# Design review of a nanobody against dihydroorotate dehydrogenase

Target, dihydroorotate dehydrogenase from Hyphomicrobiales (possibly one domain of it): MPTRQGEKPKMELIYKIAPAALWRQAQDRGRFDGSAVDLKDGFIHFSTAAQVEETARLHFAGLPDLVLIAVNATKLGADLRFEASRGGALFPHLYAPLPLDSVASVKRIPRGADGGHDFSGLIDAPAS

Starting nanobody: QVQLQESGGGLVQAGGSLRLSCAASGSSFTFNIMGWYRQAPGKLRELVAAIASAGLTYYADSVKGRFTISRDNAKNTVYLQMNSLKAEDTAVYYCNAKRYSGGRVYDYWGQGTQVTVSS

Here is the predicted structure of the unmutated complex.
Amino acid sequence: MPTRQGEKPKMELIYKIAPAALWRQAQDRGRFDGSAVDLKDGFIHFSTAAQVEETARLHFAGLPDLVLIAVNATKLGADLRFEASRGGALFPHLYAPLPLDSVASVKRIPRGADGGHDFSGLIDAPAS
Amino acid sequence: QVQLQESGGGLVQAGGSLRLSCAASGSSFTFNIMGWYRQAPGKLRELVAAIASAGLTYYADSVKGRFTISRDNAKNTVYLQMNSLKAEDTAVYYCNAKRYSGGRVYDYWGQGTQVTVSS
Repeated sequence: MPTRQGEKPKMELIYKIAPAALWRQAQDRGRFDGSAVDLKDGFIHFSTAAQVEETARLHFAGLPDLVLIAVNATKLGADLRFEASRGGALFPHLYAPLPLDSVASVKRIPRGADGGHDFSGLIDAPAS
Repeated sequence: QVQLQESGGGLVQAGGSLRLSCAASGSSFTFNIMGWYRQAPGKLRELVAAIASAGLTYYADSVKGRFTISRDNAKNTVYLQMNSLKAEDTAVYYCNAKRYSGGRVYDYWGQGTQVTVSS
């Protein structure tokens, strides 16, 4: 059976918003254990591409020096679960520390003139 | 079977200090997260401080700068140093430990220790 040439690996991205200082600490430690709310809840909260801007508005408004951590969900296995949260929508929850080799990119989230977080060019949309 | 044993609670004057300890027995593993919750009469239990096995910490705003959480992974023990105590800190303090296993989190709780801060 012929194999298609040039096929790229499937990558499904999920996103974590975190203070840049927290991420630097995780890099120094070799693992990311989450943020304050993740320690409280006992799993790391992520957002899908469709959810992340609302997450920023609801939970990070006015906070400077944030990074957007894009994670390849296919590398997380059974520890990643999609569970109902705000508004009944399913959100990715990771029941383990985040392996740093699952991270696809880390980008600073700039703030616009209105103080809001600007996600222009930061979120990869799936091809239709 | 996992058991958590708190110690170090008691009566202290406002401005004073206490050090809480919580030792876990009956496990052969390091807990992913250990922490302290508190519950005052008529209030919901609230998280005071938490610490991950690699050392990341969390503090409630009401205790930042006054309380310090630490842990000794070899002893499966978590500590809470409580300085500059206020009457509002009066509560039962509960030790909590969390383990990730099979895509789930398992919670373990101590029986609680009373902290009473007098004016």

The site on the target comprised helix residues Leu22, Arg29, Ala36, Leu39 and Lys40, strand residue Arg81, and loop residues Arg31, Asp33 to Ser35, Gly42, Phe43, Ala78, Asp79 and Tyr95 to Pro97. At the start, the nanobody's second binding loop, CDR2, lay against target Asp33, Ala36 and Leu39, and its framework Leu47 met target Lys40. CDR3 covered target Gly42 and Tyr95 to Pro97 and hydrogen-bonded to Arg81.

All structures and binding outcomes here were computed, not measured. Numbering runs sequentially along each chain rather than by an antibody scheme, and residues below are the nanobody's unless marked as the target's. Each step was made on, and compared with, the working design, meaning the best so far.

1. Ile33→Val made predicted binding far weaker and was dropped. The CDR1 isoleucine had only grazed target Leu39 and Gly42, yet with valine the complex could not be modelled reliably. Such light contacts do not explain why one methyl group mattered so much.

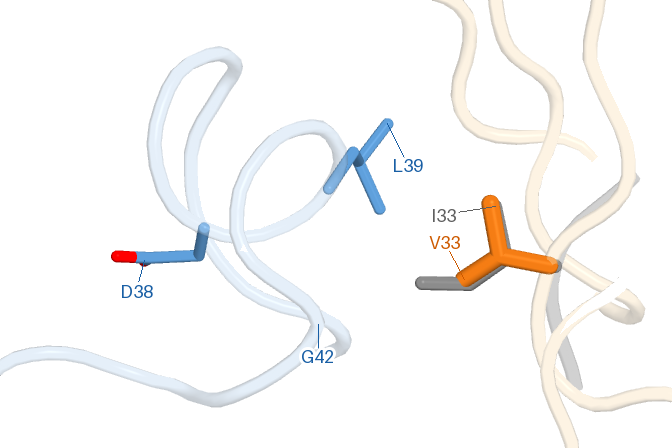
Ile33→Val near target Asp38, Leu39 and Gly42, with the old side chain gray, the new one orange and target residues blue. In every panel, a dashed line is a polar contact in that particular model; the description keeps to bonds found in a majority of the models.

2. Leu56→Val left predicted binding about the same and was not kept. In CDR2, leucine had rested against target Asp33 and Leu39, while the shorter valine retained only Leu39. The hydrophobic contact was probably the more useful of the two.

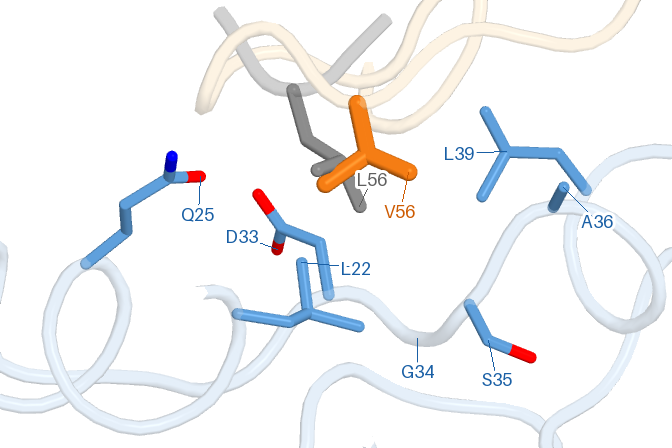
Leu56→Val with nearby target residues, including Asp33 and Leu39.

3. With Ser53→Val, predicted binding was essentially unchanged, and serine stayed. This CDR2 residue had brushed target Arg31, and valine brushed Asp33 as well without settling against either.

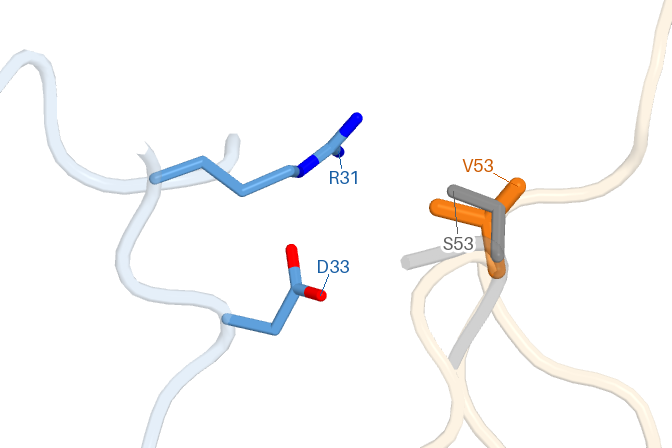
Ser53→Val beside target Arg31 and Asp33.

4. Ala54→Phe + Leu56→Val + Val105→Ala gave stronger predicted binding and became the working design. Ala54 in CDR2 had scarcely reached the target, whereas Phe54 lay against target Arg29 and Arg31 and made backbone hydrogen bonds to Arg29 and Asp33. Val56 again kept target Leu39 and lost Asp33, and Ala105 in CDR3 preserved the contact with target Tyr95. Aromatic rings pair well with arginine's flat charged group, making Phe54 a plausible source of the gain, though it was never tested alone.

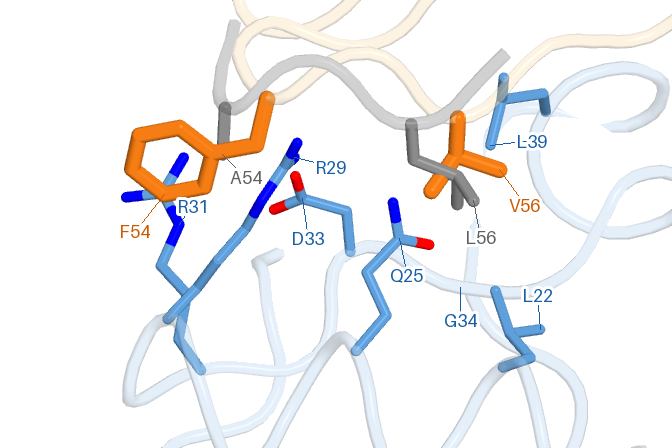
Leu56→Val and Ala54→Phe near target Arg29, Arg31, Asp33 and Leu39.

5. Ser53→Lys + Tyr100→Met + Gly102→Tyr weakened predicted binding greatly and was discarded. Ser53 had by now been hydrogen-bonded to target Arg31. In CDR3, Tyr100 had spanned target Gly42, Tyr95, Ala96 and Pro97, and Gly102 had skimmed target Asp79. No dependable complex emerged, perhaps because the broad ring was lost or lysine repelled the arginine.

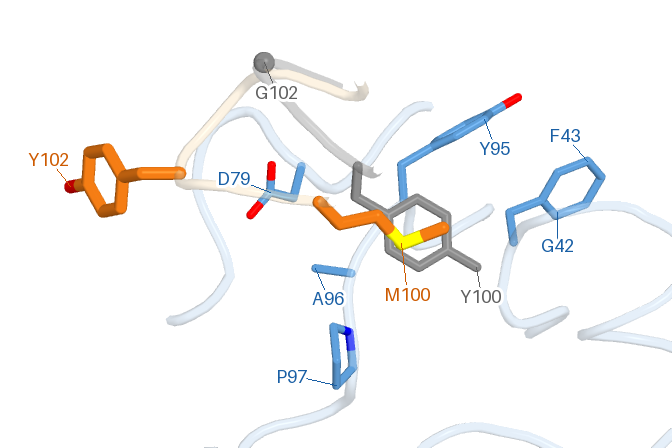
Tyr100→Met and Gly102→Tyr near target Gly42, Asp79, Tyr95 and Pro97.

6. After Val56→Phe, predicted binding was much weaker, so valine remained. Its contact with target Leu39 gave way to an uncertain binding arrangement. Since leucine and valine had both been tolerated, a rigid ring may have been too bulky.

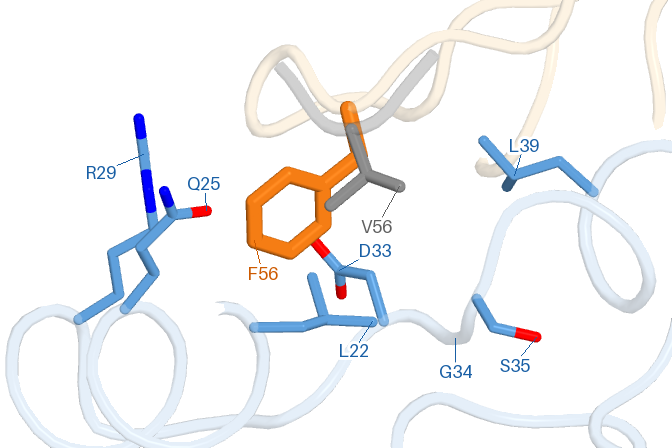
Val56→Phe among target Leu22, Ser35 and Leu39.

7. Gly103→Thr led to far weaker predicted binding and was rejected. The CDR3 glycine had lain lightly against target Ala78, Asp79, Arg81 and Tyr95, and the variant could not be placed with confidence. This close approach may require glycine's small size or backbone freedom.

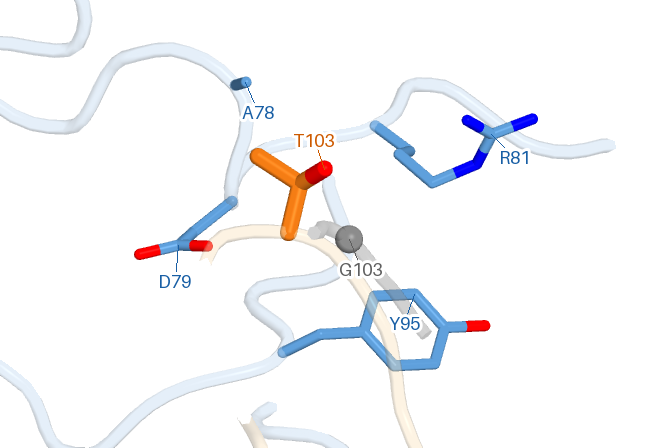
Gly103→Thr laid onto the earlier design's pose, near target Ala78, Asp79, Arg81 and Tyr95.

8. For Val56→Met + Tyr58→Glu + Arg104→Trp, predicted binding was much weaker, and nothing was kept. Val56 had contacted target Leu39, Tyr58 in CDR2 had covered target Ala36 and Lys40, and Arg104 in CDR3 had just reached target Tyr95. Glutamate might in principle pair with the lysine, but it gives up the ring's packing surface. With no reliable structure and combined changes, the cause stayed open.

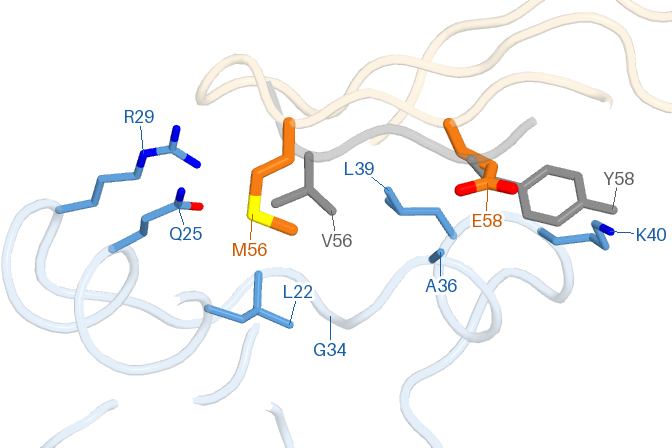
Val56→Met and Tyr58→Glu near target Ala36, Leu39 and Lys40.

9. Lys98→Thr sharply weakened predicted binding, and lysine was retained. This CDR3 residue had pressed against target Gly42, and the variant had no well-defined bound position. Threonine may have been too short to reach, though the lost charge could also have mattered.

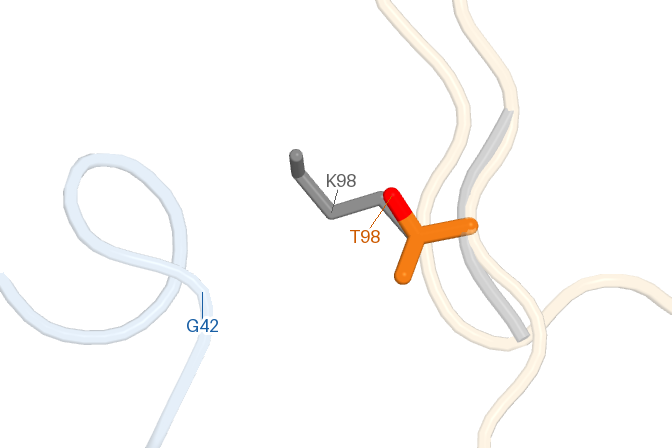
Lys98→Thr laid onto the earlier design's pose, beside target Gly42.

10. Asn32→Arg + Phe54→Met + Tyr58→Arg produced far weaker predicted binding and was set aside. Asn32 in CDR1 had grazed target Pro97, while the two rings had rested on target Arg29 and Arg31, and on Ala36 and Lys40, respectively. The new complex was uncertain. Losing both rings, or adding positive charge near target Lys40, could have been responsible.

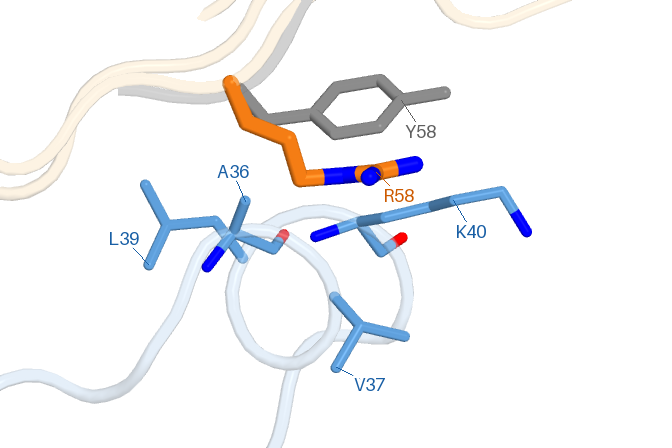
Tyr58→Arg laid onto the earlier design's pose, near target Ala36, Leu39 and Lys40.

11. Ala105→Phe made predicted binding much weaker, so alanine stayed. Valine and alanine had each fitted against target Tyr95, but phenylalanine yielded no trustworthy model. There was probably room only for a small side chain.

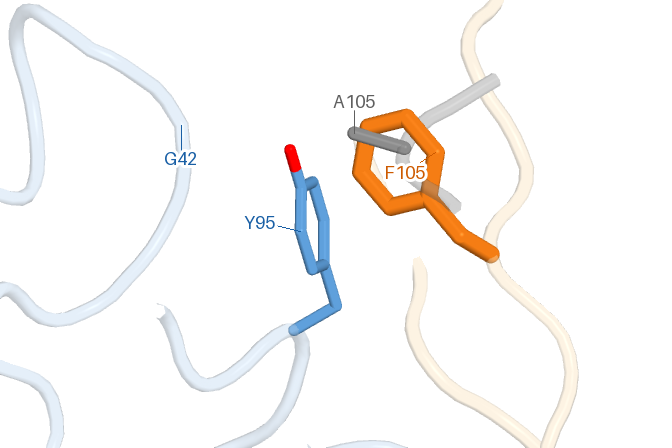
Ala105→Phe beside target Gly42 and Tyr95.

12. With Phe54→Leu + Tyr100→Gln + Gly102→Glu, predicted binding was far weaker, and the set was dropped. It removed the rings facing target Arg29 and Arg31 and target Tyr95 to Pro97, and introduced an acid where glycine had neighboured target Asp79. Any of these might explain the lack of a convincing complex.

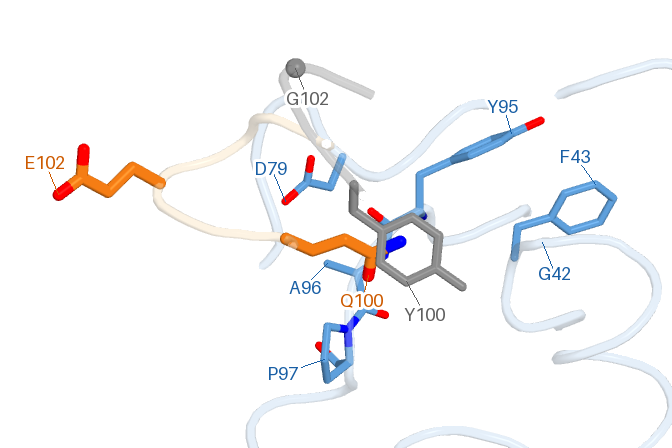
Tyr100→Gln and Gly102→Glu near target Gly42, Asp79, Tyr95 and Pro97.

13. Val56→Tyr greatly weakened predicted binding and was not adopted. Valine had sat against target Leu39, whereas tyrosine left the nanobody's placement unresolved. Together with step 6, this suggested that the position could not accommodate an aromatic ring.

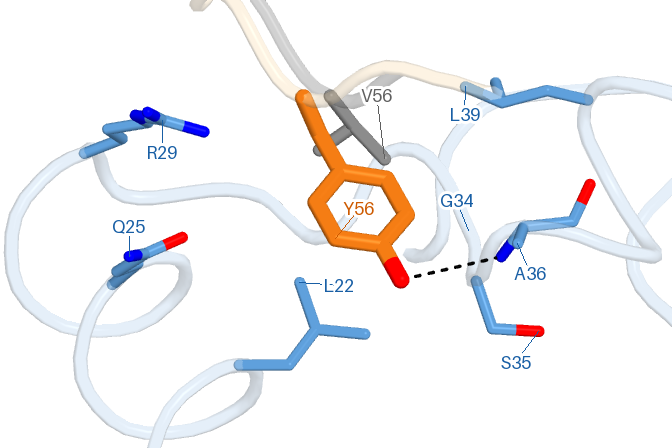
Val56→Tyr among target Leu22, Ser35, Ala36 and Leu39.

14. Following Gly103→Phe, predicted binding was much weaker, and glycine remained. No reliable interface replaced its light contacts with target Ala78, Asp79, Arg81 and Tyr95. A modest polar residue and a large nonpolar one had now fared alike, pointing to space or backbone shape rather than polarity.

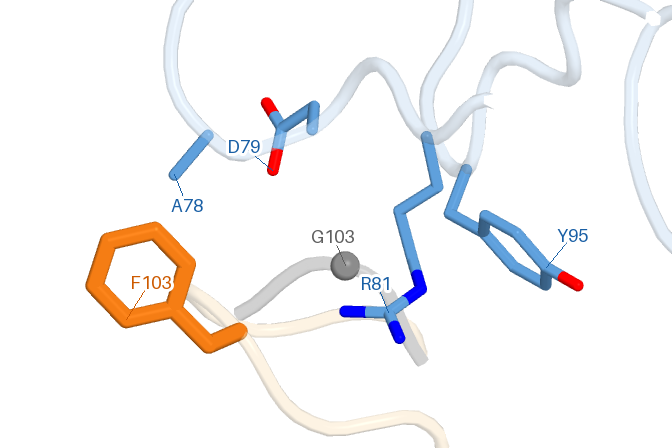
Gly103→Phe laid onto the earlier design's pose, near target Ala78, Asp79, Arg81 and Tyr95.

15. Asn32→Gln gave far weaker predicted binding and was discarded. The longer glutamine settled against target Pro97, which asparagine had hardly reached, while Tyr100 lost its own contact with that proline. The new contact may have displaced a better one, since aromatic rings stack well on proline.

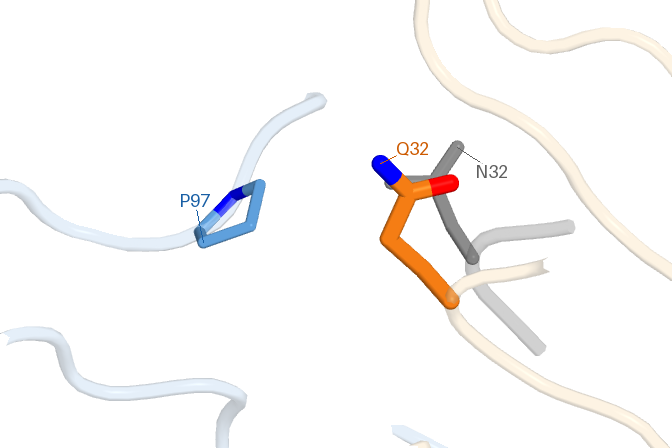
Asn32→Gln beside target Pro97.

16. Ile51→His + Ala52→Pro + Ser53→Asp left predicted binding much weaker and was rejected. Ile51 had skimmed target Leu39, Ala52 had nestled against target Asp33 and Leu39, and Ser53 had hydrogen-bonded to target Arg31. The variant could not be positioned reliably. Proline may have distorted CDR2, or aspartate may have repelled target Asp33, but no change was isolated.

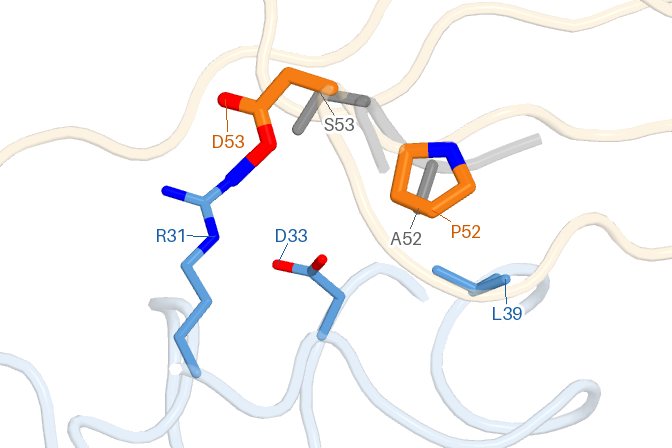
Ser53→Asp and Ala52→Pro near target Arg31, Asp33 and Leu39.

17. Ser53→Val made predicted binding stronger and entered the working design. Valine gave up serine's hydrogen bond to target Arg31 and only brushed Arg31 and Asp33, but Val56 gained a contact with target Ser35. The same change had been neutral in step 3, so its benefit apparently depended on the step 4 changes, perhaps through a small shift of CDR2.

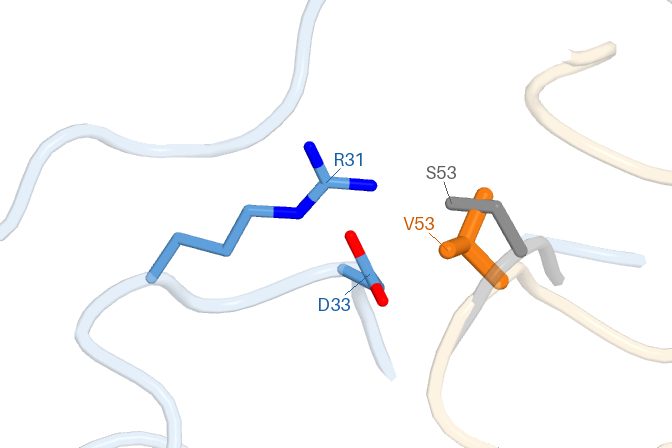
Ser53→Val beside target Arg31 and Asp33.

18. With Ala50→Tyr, predicted binding was far weaker, and alanine was kept. Its methyl group in CDR2 had sat directly against target Leu39. Tyrosine gave no dependable complex, most likely because the ring crowded that leucine.

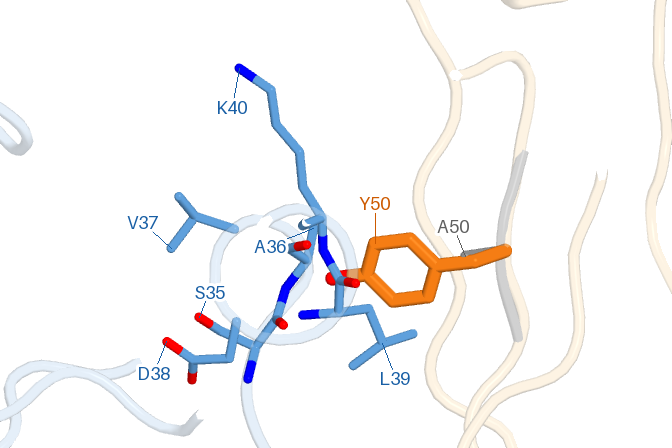
Ala50→Tyr laid onto the earlier design's pose, near target Ser35 to Lys40.

The best design came from step 17 and carried Ser53→Val + Ala54→Phe + Leu56→Val + Val105→Ala. Its predicted binding was far stronger than the starting nanobody's, and its interface was modelled with confidence.

Final nanobody: QVQLQESGGGLVQAGGSLRLSCAASGSSFTFNIMGWYRQAPGKLRELVAAIAVFGVTYYADSVKGRFTISRDNAKNTVYLQMNSLKAEDTAVYYCNAKRYSGGRAYDYWGQGTQVTVSS

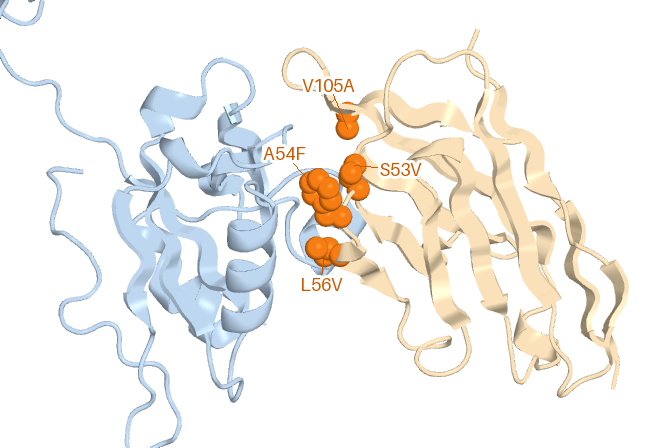
The whole final complex, with the target pale blue, the nanobody pale orange and side chains that differ from the start as orange spheres.

For this target, the predictions favored aliphatic side chains around target Leu39, supplied by Ile33, Ala50, Ala52 and Val56, the last also reaching target Leu22 and Ser35. Aromatic rings flanked this patch: Phe54 on target Arg29 and Arg31, Tyr58 on target Ala36 and Lys40, and Tyr100 across target Gly42, Phe43 and Tyr95 to Pro97. Those rings were changed only in combinations, so their individual importance remained an inference. Leu47 against target Lys40, the long Lys98 against target Gly42 and a small residue at 105 against target Tyr95 completed the packing, while the Gly103 backbone hydrogen-bonded to target Asp79 and Arg81. Valine was favored at 53 once the step 4 changes were present.

The predictions disfavored aromatic bulk at 50, 56 and 105, replacement of Gly103, shortening of Ile33 or Lys98, and lengthening of Asn32. Light contact with the target was no sign that a position was free to change.